Side-chain choices in a minibinder against glutathione transferase

This site on an insect glutathione transferase poses a mixed chemical problem. Its helices present nonpolar and aromatic surfaces, bordered by charged residues and a short strand, so a binder must cover greasy patches without stranding polar groups away from water. All structures and binding outcomes here come from a structure prediction model, not from measurement.

Target sequence: MPMGQMPVLEVDGKRVHQSLAMCRYVAKQINLAGDNPLEALQIDAIVDTINDFRLKIAIVAYEPDDMVKEKKMITLNNEVIPFYLTKLNVIAKENNGHLVLGKPTWADVYFAGILDYLNYLTKTNLLENFPNLQEVVNKVLDNENIKAYIAKRPITEV

Starting minibinder, 91 residues: VNLEDYGIDPDLEDDDLLVIEIEEPDEEPAVIVTPANYGEPDGKVSEKLLRYIAENAQKILAALFALLLAGKDPNATIRFYKLSRRSRRRQ

The predicted pose of the binder on its target:
């Protein structure tokens, strides 16, 4: 790979997977990873669903054959994206603007943290028609410490 | 890493630590510590480390968010490494 540019498939897939393990570990330290093993299982299941969605987007976005990519984008836009976002939007409604357990967990933080990346890969505003998911993201971004972090960092492509 | 250089009580090294370093351009590095032995069968976290976590929970939350973004920010580097507890290292 050229110096100064990360390979997108390698970076996203491996870094996100490695980051999830670290994110879960950090989340446990601040009580965002559930109060018992059953809650932790429910959080992990939702995070796995979000990660499956991300991976299905990424594999299409980084398809090197333009004709194959175009066909895959049709299925992604017409079937995969609506399937995942409709399901997650219902979950967010049922959980009062959270993705699991009706309370803040690191699943909310994960979804909010990758949203800009997913919008970039799909060239869309994914949550335009999913207001309950927009509420999940807004609640995370309303955190004063997260606002402070975002205000300090340089603007990036994603 | 020398914890005192970041204003962190060096007595926290009585625990096994996971060090999180956040480096951004034109910024001084931020360093946060968490338990490294969480989830181990005999893992214990000292009262000092628990207090540090409680007092720094909001910074740790921001670090969690930064973790999720750092894979997308070519100008930021986040490093994770273990720092073995002081008593075991010194014997």
């Amino acid at each position: 790979m050229p110096m100064g540019q990360m390979p997108v498939l390698e970076v996203d897939g491996k870094r996100v997977h490695q980051s999830l393990a670290m994110c879960r570990y950090v989340a446990k330290q601040i009580n965002l990873a559930g109060d018992n093993p059953l809650e932790a299982l429910q959080i992990d299941a939702i995070v796995d669903t979000i990660n499956d969605f991300r991976l299905k987007i990424a594999i299409v976005a980084y398809e090197p054959d333009d004709m194959v990519k175009e066909k895959k984008m049709i299925t992604l836009n017409n079937e995969v994206i609506p399937f995942y976002l409709t399901k997650l939007n219902v979950i967010a409604k049922e959980n009062n603007g959270h993705l699991v357990l009706g309370k803040p967990t690191w699943a909310d933080v994960y979804f909010a943290g990758i949203l800009d990346y997913l919008n970039y890969l799909t060239k869309t505003n994914l949550l335009e028609n999913f207001p309950n998911l927009q509420e999940v993201v807004n609640k995370v971004l309303d955190n004063e410490n997260i606002k402070a972090y975002i205000a300090k960092r340089p603007i990036t492509e994603v | 890493v020398n914890l005192e250089d970041y204003g962190i009580d060096p007595d926290l090294e009585d625990d096994d630590l996971l060090v999180i370093e956040i480096e951004e351009p034109d910024e001084e590095p931020a360093v946060i510590v968490t338990p490294a032995n969480y989830g181990e069968p005999d893992g214990k976290v000292s009262e000092k480390l628990l207090r540090y976590i409680a007092e720094n929970a909001q910074k740790i939350l921001a670090a969690l968010f930064a973790l999720l973004l750092a894979g997308k920010d070519p100008n930021a580097t986040i490093r994770f490494y273990k720092l073995s507890r002081r008593s075991r290292r010194r014997q």

The binder lays its third helix across the site, with Leu61, Leu64, Phe65 and Leu68 gathered around target Val109. This sequence is the initial working design, and each trial is compared with the working design of that moment.

Trial 1 makes the replacement Ala57→Leu, and predicted affinity is lower. The alanine, in the third helix, only grazes target Ile30, and with leucine the binder cannot be placed reliably. There may be too little room for a larger side chain, so alanine stays.

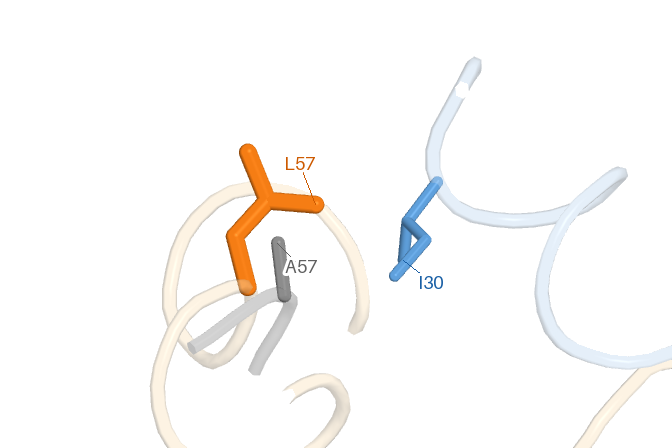
Ala57→Leu beside target Ile30, with the old side chain gray, the new one orange and target residues blue. In every panel, a dashed line is a polar contact in that particular model; a bond that most other predictions lack is treated as absent in the text.

With Pro35→Val and Leu61→His in trial 2, the modelled complex seems more loosely bound. In the working design, the backbone of Pro35 in the second strand hydrogen-bonds to target Tyr25, while Leu61 rests against target Ile30, Val109 and Ile146. Polar histidine probably suits that patch poorly, but the variant's pose is uncertain and either replacement could be responsible. Neither is kept.

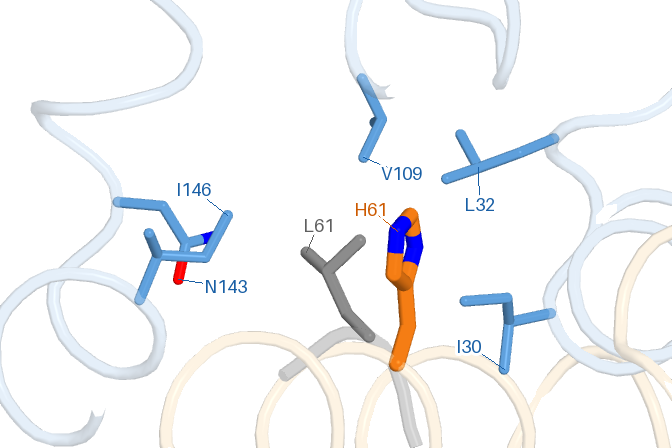
Leu61→His laid onto the earlier pose, with target Ile30, Leu32, Val109, Asn143 and Ile146.

For Ile53→Ser in trial 3, predicted affinity is compromised. This helix isoleucine only brushes target Gln29, and the variant has no dependable pose, so contacts explain little. Isoleucine, which stays, may support the binder's own fold.

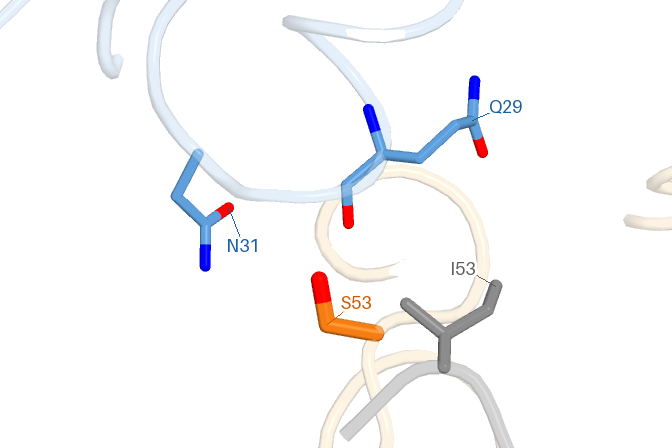
Ile53→Ser laid onto the earlier pose, with target Gln29 and Asn31.

The Ile20→Lys variant of trial 4 is predicted to lose affinity. Ile20, in the first strand, lightly touches target Val26, and the lysine variant finds no clear placement. A charge may be unwelcome in this nonpolar setting, and the replacement is dropped.

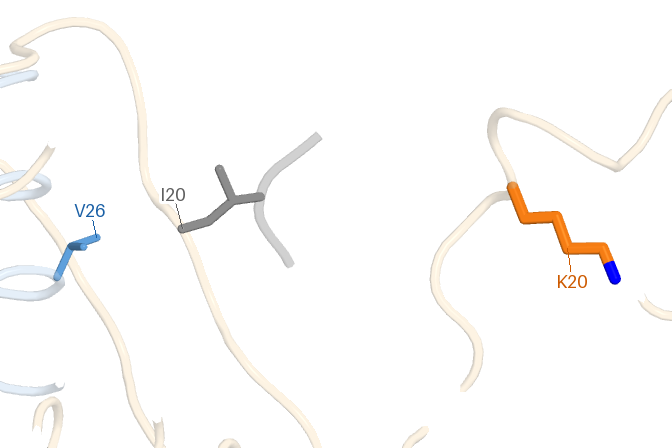
Ile20→Lys laid onto the earlier pose, with target Val26.

In trial 5, Leu68→Ile improves predicted binding. Both side chains reach from the helix to target Val109 and Tyr110, but isoleucine exchanges target Cys23 for Gly113. Branching nearer the backbone may fit the space that glycine leaves open. Elsewhere, binder Ile32 meets target Val26 and binder Gln58 leaves target Asn145. Ile68 enters the working design.

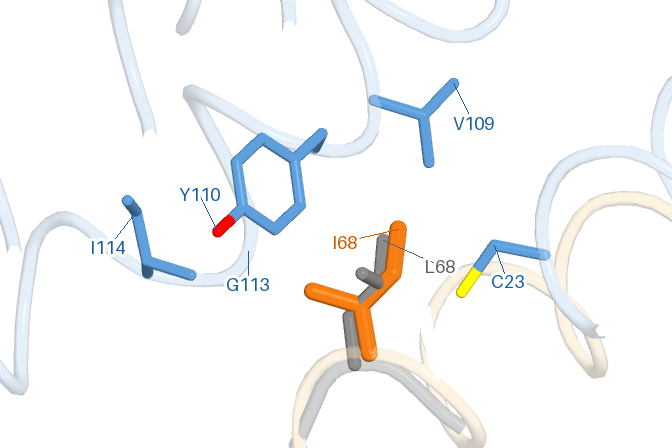
Leu68→Ile with target Cys23, Val109, Tyr110, Gly113 and Ile114.

Trial 6 combines Leu61→Asp with Tyr81→Lys, and predicted affinity is far lower. Leu61 lies against target Ile30 and Val109, whereas Tyr81, in the third strand, hardly reaches target Asp12. The cost of burying a carboxylate at position 61 is the likelier cause, although the pose is unresolved and the replacements are not tested separately. Both are discarded.

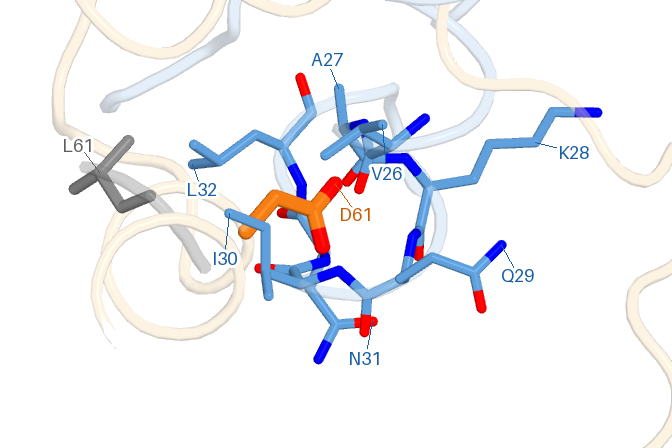
Leu61→Asp laid onto the earlier pose, with target residues Val26 through Leu32.

With Phe80→Ile in trial 7, the modelled complex seems about as tightly bound. Phe80, in the third strand, covers target Val11 and Met22 and makes backbone hydrogen bonds with target Glu10 and Asp12. Isoleucine retains only the contact with target Met22, and it is unclear why the losses cost so little. The working design is unchanged.

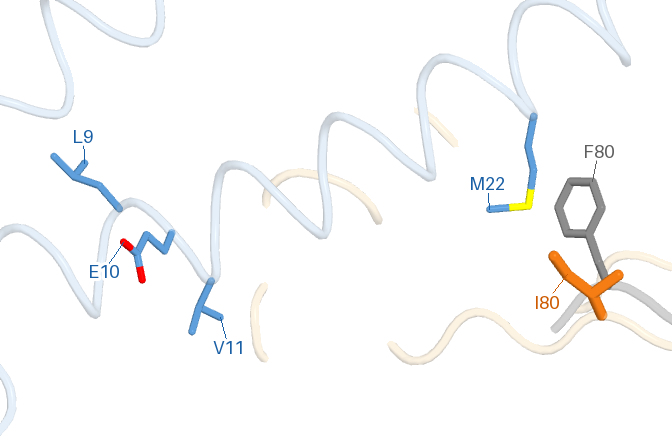
Phe80→Ile with target Leu9, Glu10, Val11 and Met22.

For Ile78→Val in trial 8, predicted affinity is essentially unaltered. Ile78, on the same strand, pairs its backbone with target Val8 and Glu10 and leans on target Leu9 and Met22. The shorter valine only skims the target strand. Both residues favor strand geometry, which may explain the tolerance better than the contacts do. Ile78 stays.

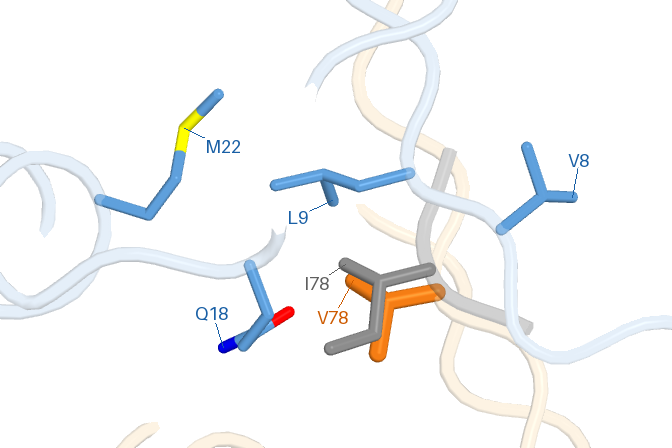
Ile78→Val with target Val8, Leu9, Gln18 and Met22.

The Lys72→Gln variant of trial 9 is predicted to gain affinity. At the end of the helix, both residues lie against target Ile114 and Tyr117, and a neutral amide is plausibly cheaper to hold there than a charge. Binder Tyr38 also gains a backbone hydrogen bond to target Tyr25. Gln72 is carried forward.

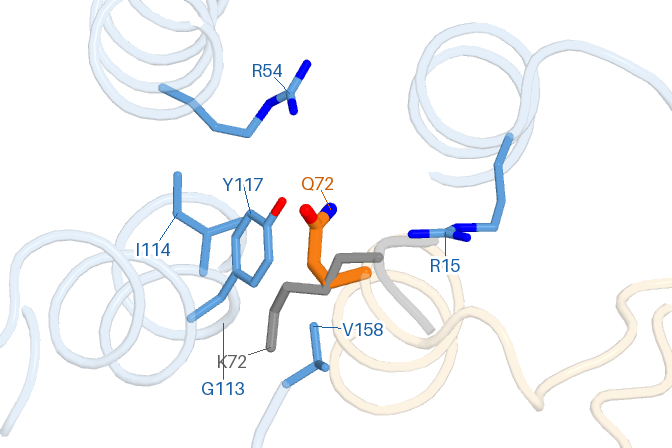
Lys72→Gln with target Arg15, Arg54, Gly113, Ile114, Tyr117 and Val158.

In trial 10, Ser84→Asn has no appreciable effect on predicted binding. Neither residue makes a lasting contact with the target from this loop, so the exchange of small polar groups probably leaves the interface alone. Serine stays.

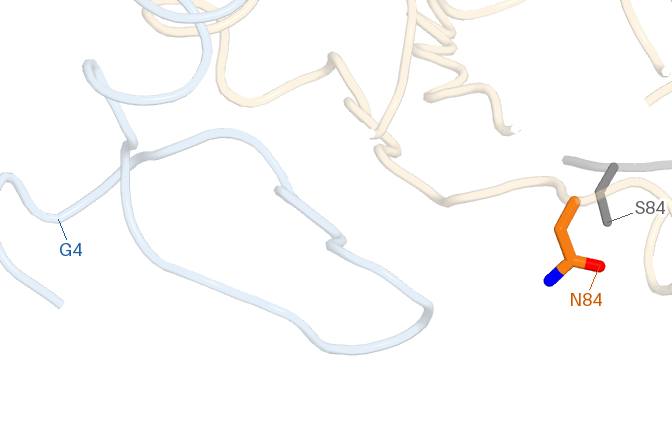
Ser84→Asn with target Gly4.

Trial 11 pairs Ala36→Leu with Asp73→Pro, and predicted affinity is lower. Both sit in loops. Asp73 forms a salt bridge with target Arg153, which proline trades for a nonpolar contact with target Val158. Ala36 just reaches target Tyr25, while leucine presses on both it and target Gln29. However, binder Thr34 and Tyr38 lose target Gln29, and Tyr38 also loses target Lys28. The missing charge pair or the displaced neighbors could account for the result, and neither replacement is kept.

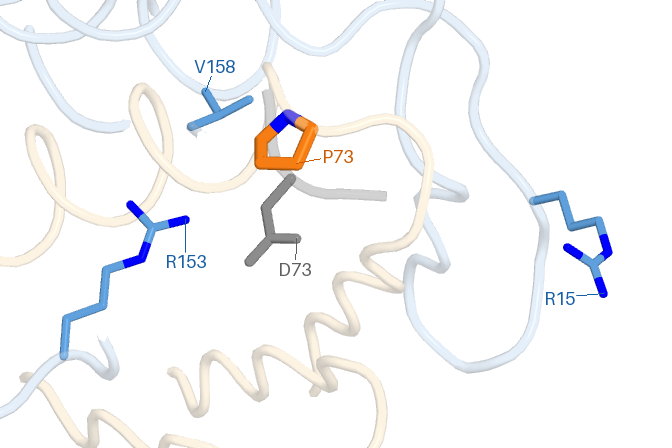
Asp73→Pro with target Arg15, Arg153 and Val158.

With Ala36→Leu and Leu67→Ala in trial 12, the modelled complex seems more loosely bound. Leu67 extends from the helix to target Met22 and Cys23, and alanine makes no steady contact. Among other shifts, Leu36 gains a backbone hydrogen bond to target Tyr25 as binder Tyr38 loses one. Uncovering nonpolar surface is a plausible cost, but Leu36 is shared with the previous trial and may contribute. The pair is set aside.

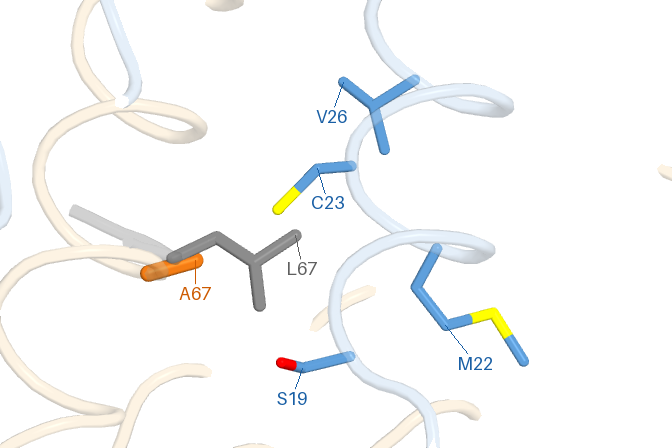
Leu67→Ala with target Ser19, Met22, Cys23 and Val26.

For Ala66→Arg with Phe80→Leu in trial 13, predicted affinity is improved. Arginine keeps the helix in contact with target Tyr149 and may offer the ring more surface. Leu80 still covers target Val11 and Met22, and it restores backbone hydrogen bonds to target Glu10 and Asp12 that Phe80 lacks at this stage. Other shifts include binder Glu24 and Glu27 settling against target Tyr149, while Glu24 loses a salt bridge to target Arg153. Both replacements are kept, though their contributions cannot be separated.

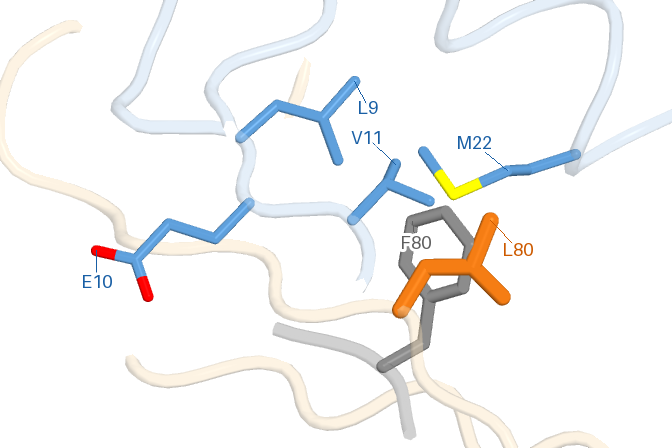
Phe80→Leu with target Leu9, Glu10, Val11 and Met22.

The variant with Leu18→Phe and Ala76→Leu, trial 14, is predicted to lose affinity. Either residue at position 18, in the first strand, touches target Tyr25. In the third strand, however, Leu76 gives up alanine's backbone hydrogen bond with target Val8. Binder Glu27 and Phe65 also leave target Tyr149, and binder Leu69 leaves target Gly113. Added bulk at either position may unseat the binder, and both replacements are dropped.

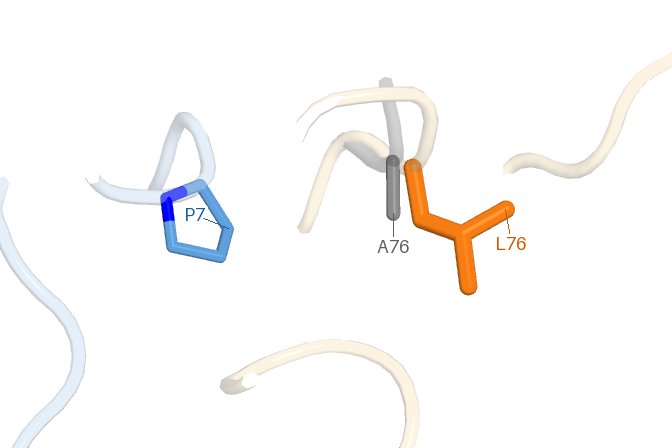
Ala76→Leu with target Pro7.

In trial 15, Thr34→Leu with Gly71→Met improves predicted binding. Thr34, in the second strand, touches only target Gln29, whereas leucine also covers target Tyr25 and Val26. Gly71, in the helix, has only glancing contact with target Met6 and Pro7, while methionine lies against target Gln18 and Cys23, with a backbone hydrogen bond to that glutamine. Both plausibly fill open space, outweighing losses such as the contact of binder Leu67 with target Cys23. They enter the working design together.

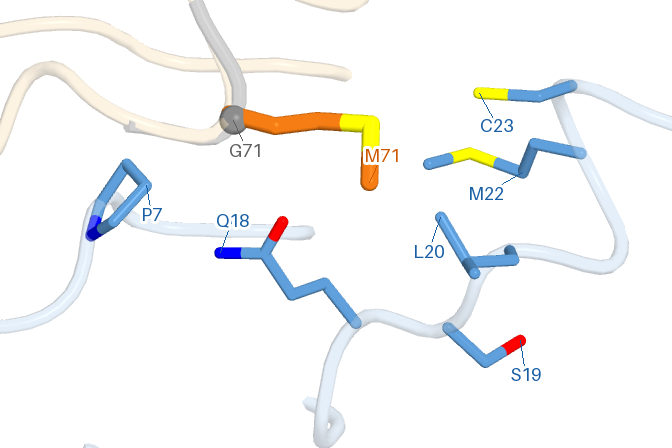
Gly71→Met with target Pro7, Gln18, Ser19, Leu20, Met22 and Cys23.

Trial 16 combines Tyr38→Gly with Phe65→Met, and predicted affinity is similar. In the loop, glycine keeps the backbone hydrogen bond to target Tyr25 but loses the ring's packing against target Tyr25, Lys28 and Gln29. In the helix, methionine retains target Val109, Ala112, Gly113 and Ile146 but not Leu141. Gains elsewhere, including a salt bridge from binder Glu24 to target Arg153, may compensate. The working design stands.

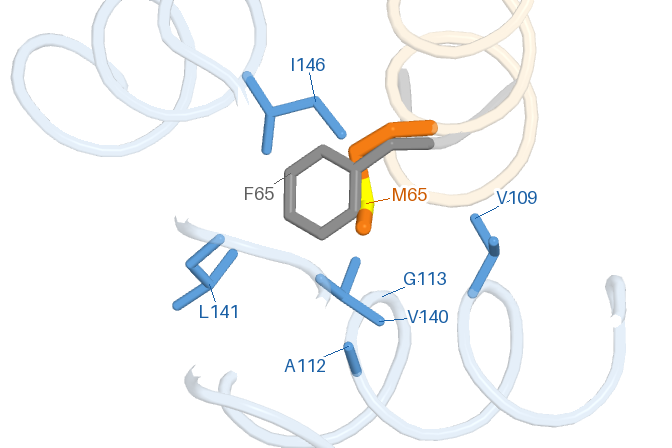
Phe65→Met with target Val109, Ala112, Gly113, Val140, Leu141 and Ile146.

The best design of the series carries Thr34→Leu, Ala66→Arg, Leu68→Ile, Gly71→Met, Lys72→Gln and Phe80→Leu, and it is predicted to bind far better than the start.

Final sequence: VNLEDYGIDPDLEDDDLLVIEIEEPDEEPAVIVLPANYGEPDGKVSEKLLRYIAENAQKILAALFRLILAMQDPNATIRLYKLSRRSRRRQ

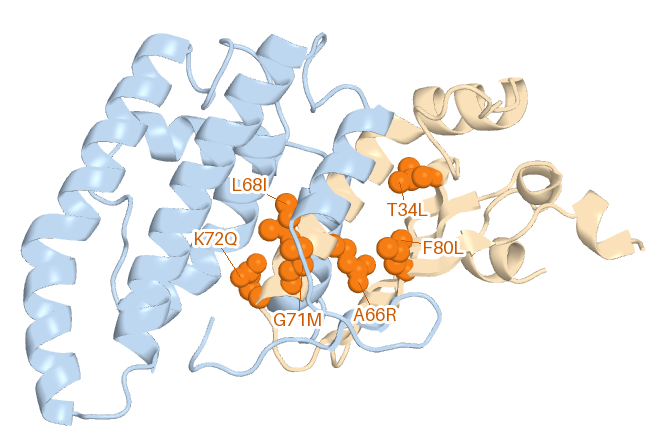
The final complex, with the target pale blue, the binder pale orange and side chains that differ from the start as orange spheres.

The predictions favor a binder whose helix presents a nonpolar face at positions 61, 64, 65 and 68 to the region around target Val109. Shape matters there, since isoleucine is preferred to leucine at 68 and alanine to leucine at nearby 57. Neutral glutamine is preferred to lysine at 72. Leu34 with Met71, and Arg66 with Leu80, are favored as pairs. Binder positions 76, 78 and 80 pair their backbones with the target strand, and the last two tolerate some variation among nonpolar side chains.

The predictions disfavor lysine at binder position 20 and serine at 53, even though the isoleucines there touch the target only lightly at the start. Less certainly, because the evidence comes from paired replacements, they argue against a polar or charged residue at 61, added bulk at 18, 36 or 76, a shortened side chain at 67, and proline in place of the aspartate at 73.